The binder covers a charged surface of a winged helix-turn-helix domain-containing protein from Chloroflexota, comprising two helical segments, the adjoining loops and an acidic tail. The binder is an antibody Fv, and numbering is sequential along each chain shown. Its residues are marked heavy or light; unmarked residues belong to the target. All structures and outcomes are computed by a prediction model rather than measured in an assay.

Target: MTTTQTLSRAELLKQLRTTHAESVKRAQELLKEQKKMQQELCAVFREKARTVPEAAESTGIPANKVLWFVAAMKKYGVVVEAGMCGDYPLYKKAEEEA

Starting design: VH: DVQLQESGPSLVKPSQTLSLTCSVTGDSITSGRWSWIRKFPGNRLEYMGYVDRGGSTNYNPSLKSRISITRDTSKNQYYLDLNSVTTEDTATYYCANDSFSYWGQGTLVTVSA VL: DIVLTQSPATLSVTPGNSVSLSCRASQSVGRLLHWYQQKSHESPRLLIKFATERASGIPSRFSGSGSGTDFTLSINSVETEDFGMYFCQQELSDPFTFGGGTKLEIK

Predicted starting complex, target first:
Amino acid sequence: MTTTQTLSRAELLKQLRTTHAESVKRAQELLKEQKKMQQELCAVFREKARTVPEAAESTGIPANKVLWFVAAMKKYGVVVEAGMCGDYPLYKKAEEEA
Amino acid sequence: DVQLQESGPSLVKPSQTLSLTCSVTGDSITSGRWSWIRKFPGNRLEYMGYVDRGGSTNYNPSLKSRISITRDTSKNQYYLDLNSVTTEDTATYYCANDSFSYWGQGTLVTVSA
Amino acid sequence: DIVLTQSPATLSVTPGNSVSLSCRASQSVGRLLHWYQQKSHESPRLLIKFATERASGIPSRFSGSGSGTDFTLSINSVETEDFGMYFCQQELSDPFTFGGGTKLEIK
Repeated sequence: MTTTQTLSRAELLKQLRTTHAESVKRAQELLKEQKKMQQELCAVFREKARTVPEAAESTGIPANKVLWFVAAMKKYGVVVEAGMCGDYPLYKKAEEEA
Repeated sequence: DVQLQESGPSLVKPSQTLSLTCSVTGDSITSGRWSWIRKFPGNRLEYMGYVDRGGSTNYNPSLKSRISITRDTSKNQYYLDLNSVTTEDTATYYCANDSFSYWGQGTLVTVSA
Repeated sequence: DIVLTQSPATLSVTPGNSVSLSCRASQSVGRLLHWYQQKSHESPRLLIKFATERASGIPSRFSGSGSGTDFTLSINSVETEDFGMYFCQQELSDPFTFGGGTKLEIK
């Protein structure tokens, strides 16, 4: 009689738990990275009004990512447009009420 | 131009509260974060904390139980209170604006019996 | 806390020569690293912000480079008014921290 090798229930549950734990860990690392990038962008926009390319140069964050963060930060009122520099909008940290 | 100026006593006895004022001209203290920094003998700098434009504070954990930073927006001033001082709190105290581009002149506070 | 280690502790230089000052962070601070000059009995003066950007009014002989953990302040052709203390400071993680300083003195 040949025996068929199949994963036991315990082995299958262990495999599923490992895959889930790896996915949670990766998601946590991505959130840390995004928070760090947002902190860097907030610091440069707090310092003065900047365009997206200028903020990218100041932070070392790629301009396409900076644009994404600025769009989100503008949507939630964290930054505002502060005029134009040539064809590029300037952004700065939004002022808070006293 | 923004100007900051520290004021307060230059001598404080151990166990007392060190109280300093930063007077700001040329900018509103509701427009960003306003900081306290101190420099110990031997050229060691320590960031103490800030008050932000909404009035919320952030303190160095090493000082959290002793430090209070407050403000009076009608006078455009913000304040440092450091409780229960010891001789180890002897330092030159500075206030500074959000970008750290403007600093007060600094005031030496000596803690001595 | 993020520790900033500055080296050397003291740097002696003849005016006209160029120097480089090092600041190393115990973990990455991105480019949120600032440089200050402090002369005797004066307040700190912001020289370089965000690792590479000269602050307003700072002469072009001052330049900064680096990101992450290793940072350099360079002074090309040191002048007599440049002697004093130099500090780095990180603004990424609370609490903000300063390096121990480098003293630039005349040789």

In the starting design, the light chain lies along the helix from K36 to E47 and reaches R50 and the stretch from E57 to G60. The heavy chain meets R46 and the tail around E95 and E96. Each candidate is made from the best design so far and replaces it only if predicted to be better.

Heavy G54→S is predicted to be neutral. The glycine, in CDR-H2, hydrogen-bonds to E96 through its backbone, whereas serine only grazes E96 and E97. The position appears to accept a small side chain without profiting from it, and the starting design is retained.

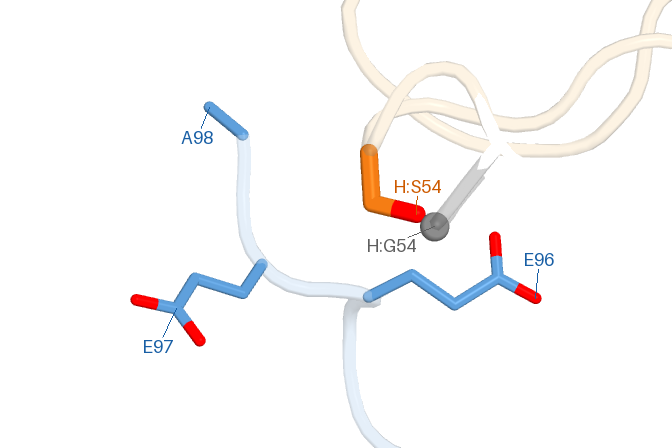
Heavy G54→S near E96, E97 and A98, with the old side chain in gray, the new one in orange and target residues in blue. Dashes in these pictures mark polar contacts in a single prediction; the discussion ignores those that don't recur across predictions.

Heavy D52→N is predicted to be strongly deleterious. The CDR-H2 aspartate sits close to the like charge of E96, so a neutral amide might be expected to relieve repulsion. Instead, the model can no longer place the binder with confidence. The contacts do not explain this result.

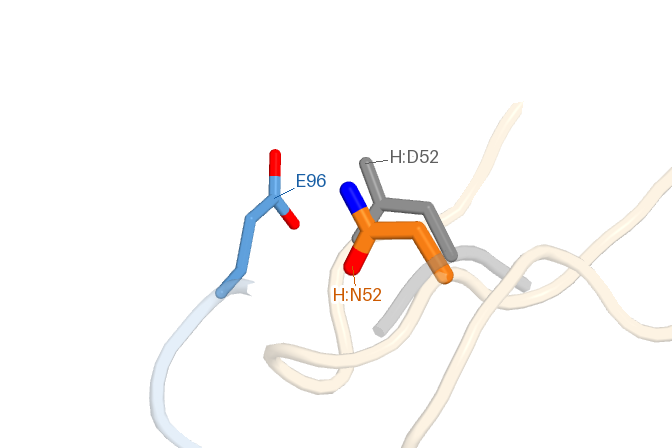
Heavy D52→N beside E96, overlaid on the earlier design's pose.

With heavy D52→Q/light S28→G/light R31→G, the Fv is far less likely to bind, by the model. In CDR-L1, light S28 hydrogen-bonds to K36, and light R31 bonds to the backbone of E57 while resting against T59 and G60. Glycines remove both side chains and may loosen the loop, though their effect cannot be separated from that of the glutamine. No reliable complex emerges.

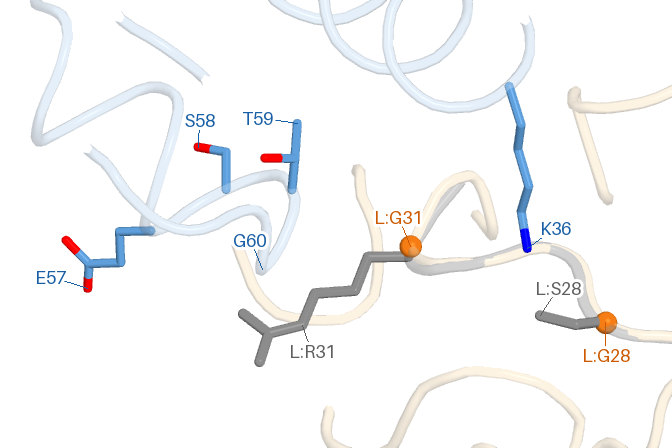
Light S28→G/light R31→G on the earlier pose, with K36 and E57 to G60.

Heavy T30→I/heavy D52→Y/light L32→F is predicted to be severely damaging. Beforehand, heavy T30 only brushes A98, heavy D52 lies near E96, and light L32 fits against E40 and A43 on the helix. All three replacements are larger, so crowding is plausible, but the candidate's placement is too uncertain to locate it.

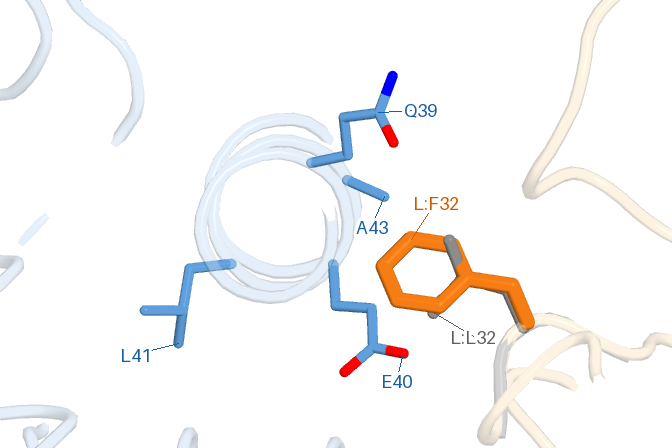
Light L32→F superimposed on the earlier pose, beside Q39, E40, L41 and A43.

Light F50→L leaves the Fv much less likely to bind, by the model. This CDR-L2 phenylalanine covers A43, V44 and E47, where the helix offers a small nonpolar patch among charged residues. Leucine is also hydrophobic but yields no dependable pose, suggesting that the patch needs the particular flat shape of the phenyl ring.

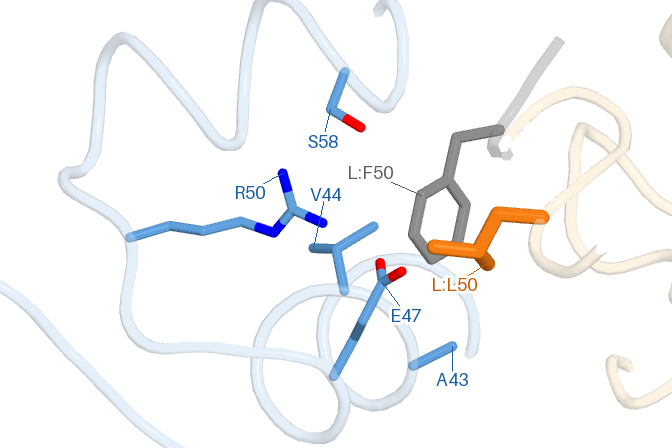
Light F50→L with A43, V44, E47, R50 and S58.

Light L92→H is predicted to be deleterious. The CDR-L3 leucine rests against K36, whose long aliphatic stem can serve as a hydrophobic surface. The more polar histidine probably suits that surface less well, and the binder's position becomes uncertain.

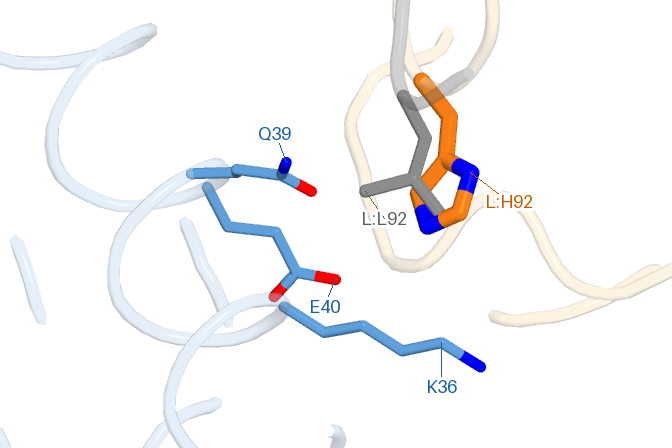
Light L92→H near K36, Q39 and E40.

Light T52→R is predicted to be beneficial and is carried forward. Neither threonine nor arginine makes a persistent target contact from this CDR-L2 position, and light R31 loses its packing against G60. Added positive charge may complement acidic residues such as E57 at a distance, but no direct contact accounts for the gain.

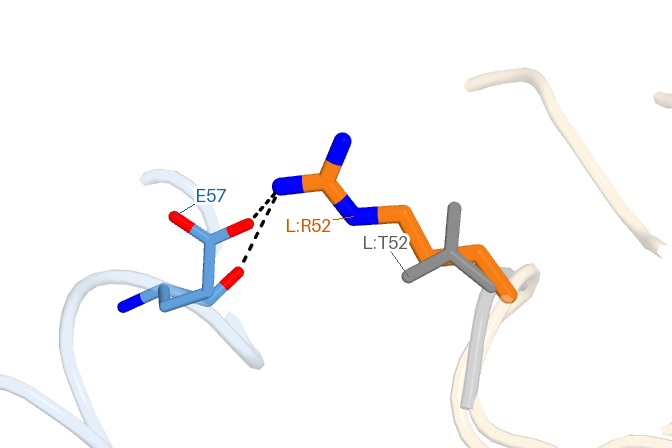
Light T52→R shown with E57.

For light G30→K, the predicted effect is strongly damaging. The CDR-L1 glycine makes only glancing contact with K36 and E40. Lysine could in principle pair with E40, but it also brings bulk and a positive charge next to K36. No settled pose results, consistent with a site that has little spare room.

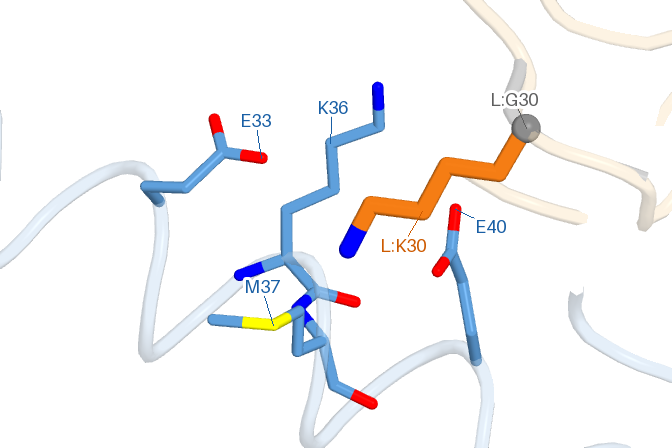
Light G30→K laid onto the earlier pose, with E33, K36, M37 and E40.

Heavy D52→N/heavy R53→S/heavy D98→E is predicted to be advantageous and becomes the best design so far. Heavy N52 lies against E96 without the former like-charge pairing. Where heavy R53 bonds to the A94 backbone and leans on E95 and E96, serine hydrogen-bonds to E95 and the E96 backbone. In CDR-H3, the longer heavy E98 keeps the packing against R46 and adds a salt bridge to it.

CDR-H1 gains contacts too: heavy S31 and the backbone of heavy G32 hydrogen-bond to E95, and heavy R33 forms a salt bridge with E96. The tail may be settling closer to these loops. No single change can take the credit, and the earlier result for heavy D52→N alone suggests that its effect depends on context.

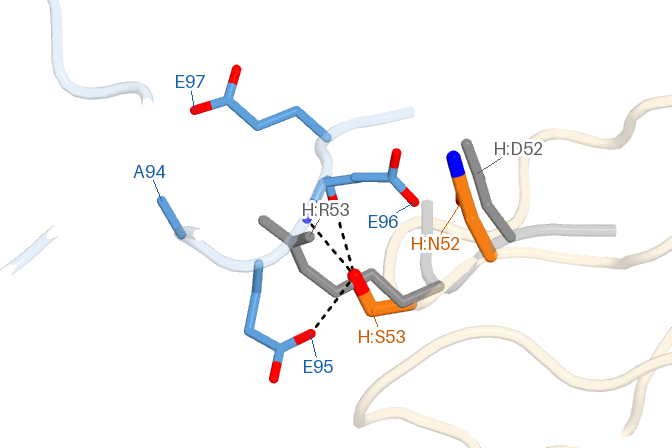
Heavy D52→N/heavy R53→S alongside A94, E95, E96 and E97.

Light L32→Y makes binding far less likely, by the model. Leucine sits against E40 and A43, and tyrosine leaves the complex poorly defined. As with the earlier candidate containing phenylalanine here, an aromatic ring may be too large for this CDR-L1 position.

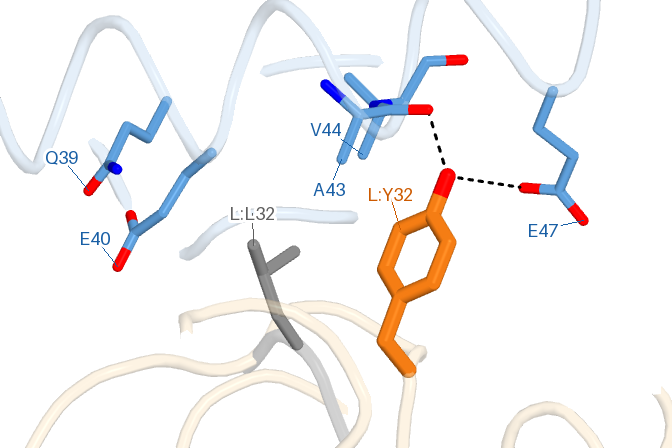
Light L32→Y with Q39, E40, A43, V44 and E47.

Heavy S53→D/light F50→W/light E53→G is predicted to be highly deleterious. Aspartate puts a negative charge where serine bonds to E95, and tryptophan enlarges the ring over A43 and V44. Glycine removes the salt bridge to R50 and the hydrogen bond to S58 made by light E53. Any of these could contribute to the loss of a reliable pose.

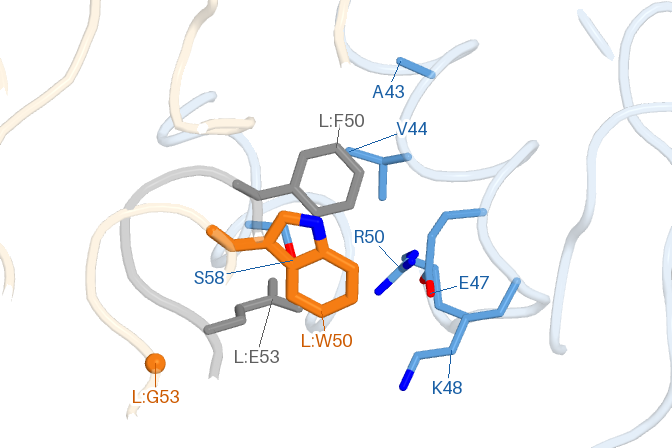
Light F50→W/light E53→G near A43, V44, E47, K48, R50 and S58.

Light E53→Y is predicted to be severely damaging. The CDR-L2 glutamate engages both R50 and S58. Tyrosine can hydrogen-bond but is bulkier and cannot supply the charge, which may be why the model finds no convincing arrangement.

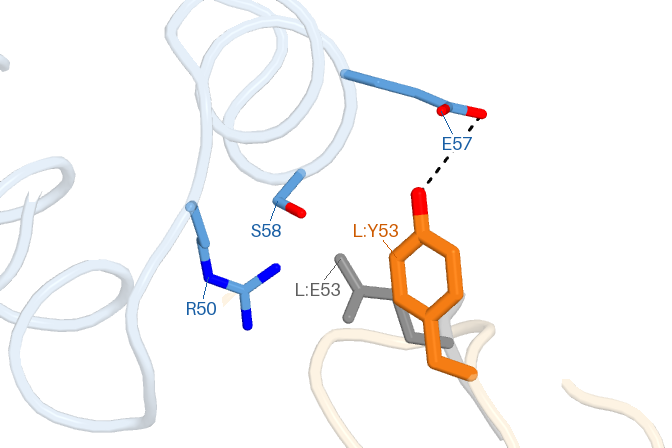
Light E53→Y beside R50, E57 and S58.

The candidate light G30→K/light F50→D/light E53→D is much less likely to bind, by the model. It repeats a lysine already unfavorable alone, replaces the ring beside E47 with a like charge, and shortens the acid that reaches R50 and S58. The pose is uncertain, and whether aspartate alone could replace light E53 remains open.

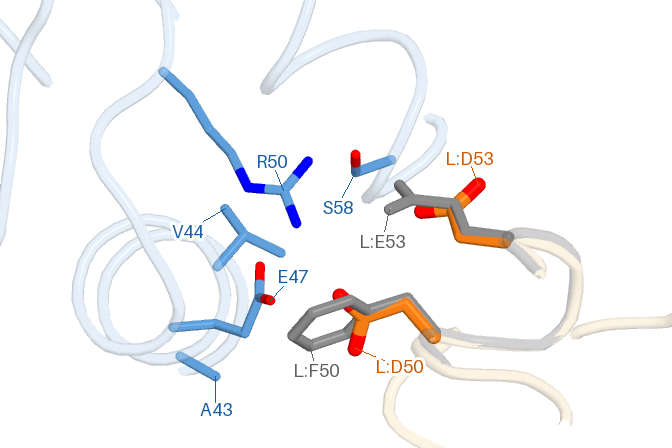
Light F50→D/light E53→D overlaid on the earlier pose, with A43, V44, E47, R50 and S58.

Heavy G54→S/light S28→T/light G30→I is predicted to be deleterious. Heavy S54 trades the backbone bond with E96 for packing against E97 and A98 and a bond to the A98 backbone. Light I30 now lies against K36 and E40, but light T28 loses the hydrogen bond to K36, and light L92 loses its packing there. The new contacts apparently do not repay those displaced.

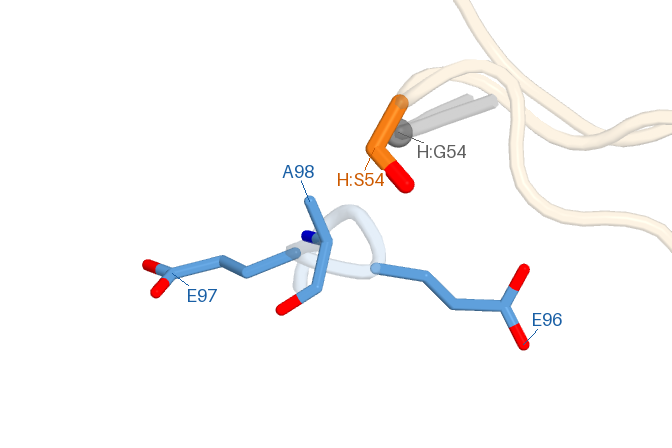
Heavy G54→S with E96, E97 and A98.

Light F50→Y lowers the modelled likelihood of binding. Tyrosine still covers V44 and E47, but a hydrogen bond to the A43 backbone replaces packing against that residue. Elsewhere, a salt bridge between light E91 and R46 is lost. Even an added hydroxyl seems enough to disturb the fit along the helix.

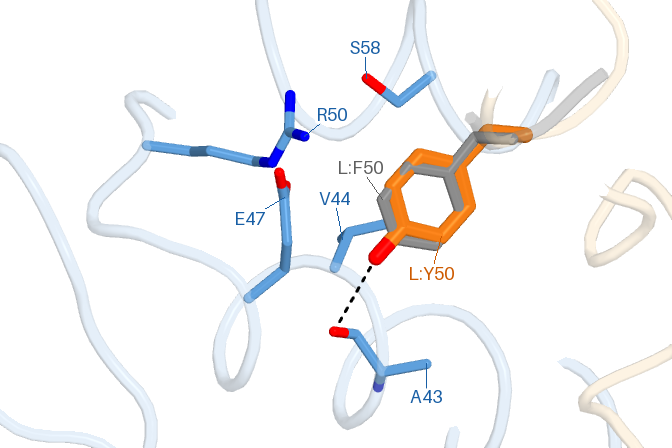
Light F50→Y among A43, V44, E47, R50 and S58.

Light F50→M is predicted to be strongly damaging. Methionine offers A43, V44 and E47 a flexible nonpolar chain in place of a rigid ring, and no trustworthy pose remains. As with leucine, hydrophobicity alone appears insufficient.

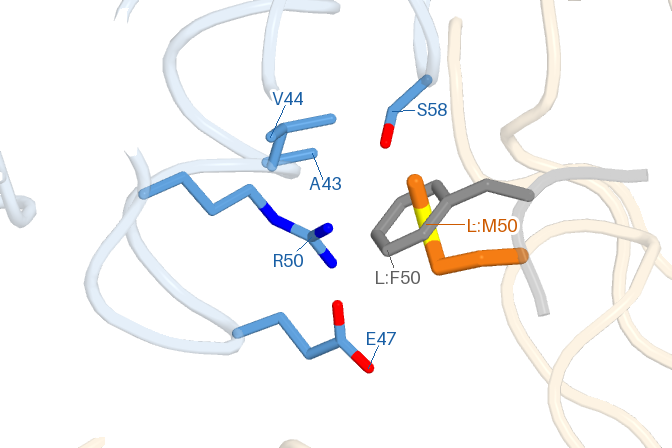
Light F50→M shown with A43, V44, E47, R50 and S58.

With heavy S56→G, the Fv is more likely to bind, by the model, and the change is kept. The CDR-H2 serine rests against A98, which glycine scarcely reaches, but heavy N52 gains a hydrogen bond to the E97 backbone. Removing the side chain may let the loop and tail align more favorably.

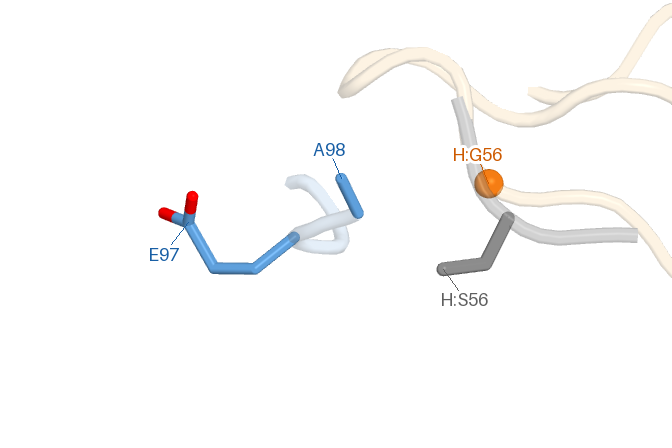
Heavy S56→G near E97 and A98.

Heavy G56→L/light F50→R/light L92→Y is predicted to be highly deleterious. It adds bulk beside A98, puts a charge on the nonpolar patch, and replaces the leucine lying against K36 and Q39 with a larger ring. The complex is poorly defined, and the three effects cannot be separated.

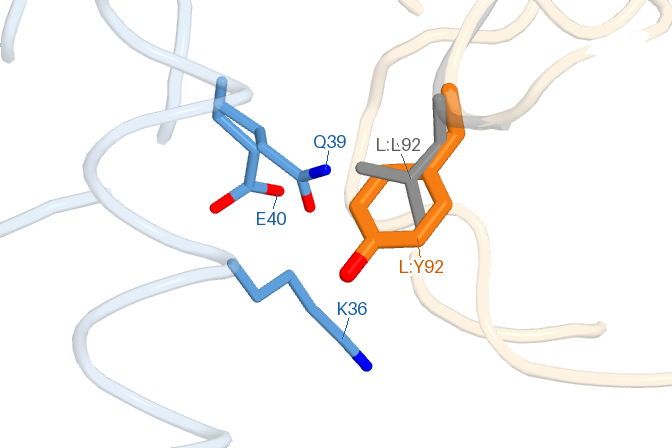
Light L92→Y superimposed on the earlier pose, with K36, Q39 and E40.

The best design overall carries heavy D52→N/heavy R53→S/heavy S56→G/heavy D98→E/light T52→R. Its interface is confidently modelled, and it is predicted to be far more likely to bind than the starting design.

Final design: VH: DVQLQESGPSLVKPSQTLSLTCSVTGDSITSGRWSWIRKFPGNRLEYMGYVNSGGGTNYNPSLKSRISITRDTSKNQYYLDLNSVTTEDTATYYCANESFSYWGQGTLVTVSA VL: DIVLTQSPATLSVTPGNSVSLSCRASQSVGRLLHWYQQKSHESPRLLIKFARERASGIPSRFSGSGSGTDFTLSINSVETEDFGMYFCQQELSDPFTFGGGTKLEIK

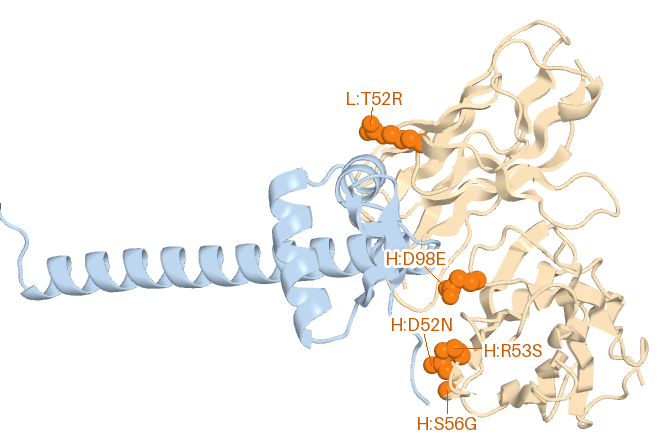
The final complex, with the target in pale blue, the binder in pale orange and side chains that differ from the start as orange spheres.

On the target's helical face, the predictions favor closely sized nonpolar side chains: light F50 over A43 and V44, light L32 against E40 and A43, and light L92 along K36 and Q39. Complementary charges surround them, with light E53 at R50, light K49 at E47, and heavy E98 and light E91 at R46. Light R52 is also favored, despite lacking a stable contact.

Along the acidic tail, the predictions favor a set of small, neutral hydrogen-bonding residues, heavy S31, heavy N52 and heavy S53, supported by heavy G54, heavy G56 and the salt bridge from heavy R33. They argue against every tested replacement for light F50, aromatic rings in place of light L32 or light L92, bulky residues at light G30, and loss of the glutamate at light E53.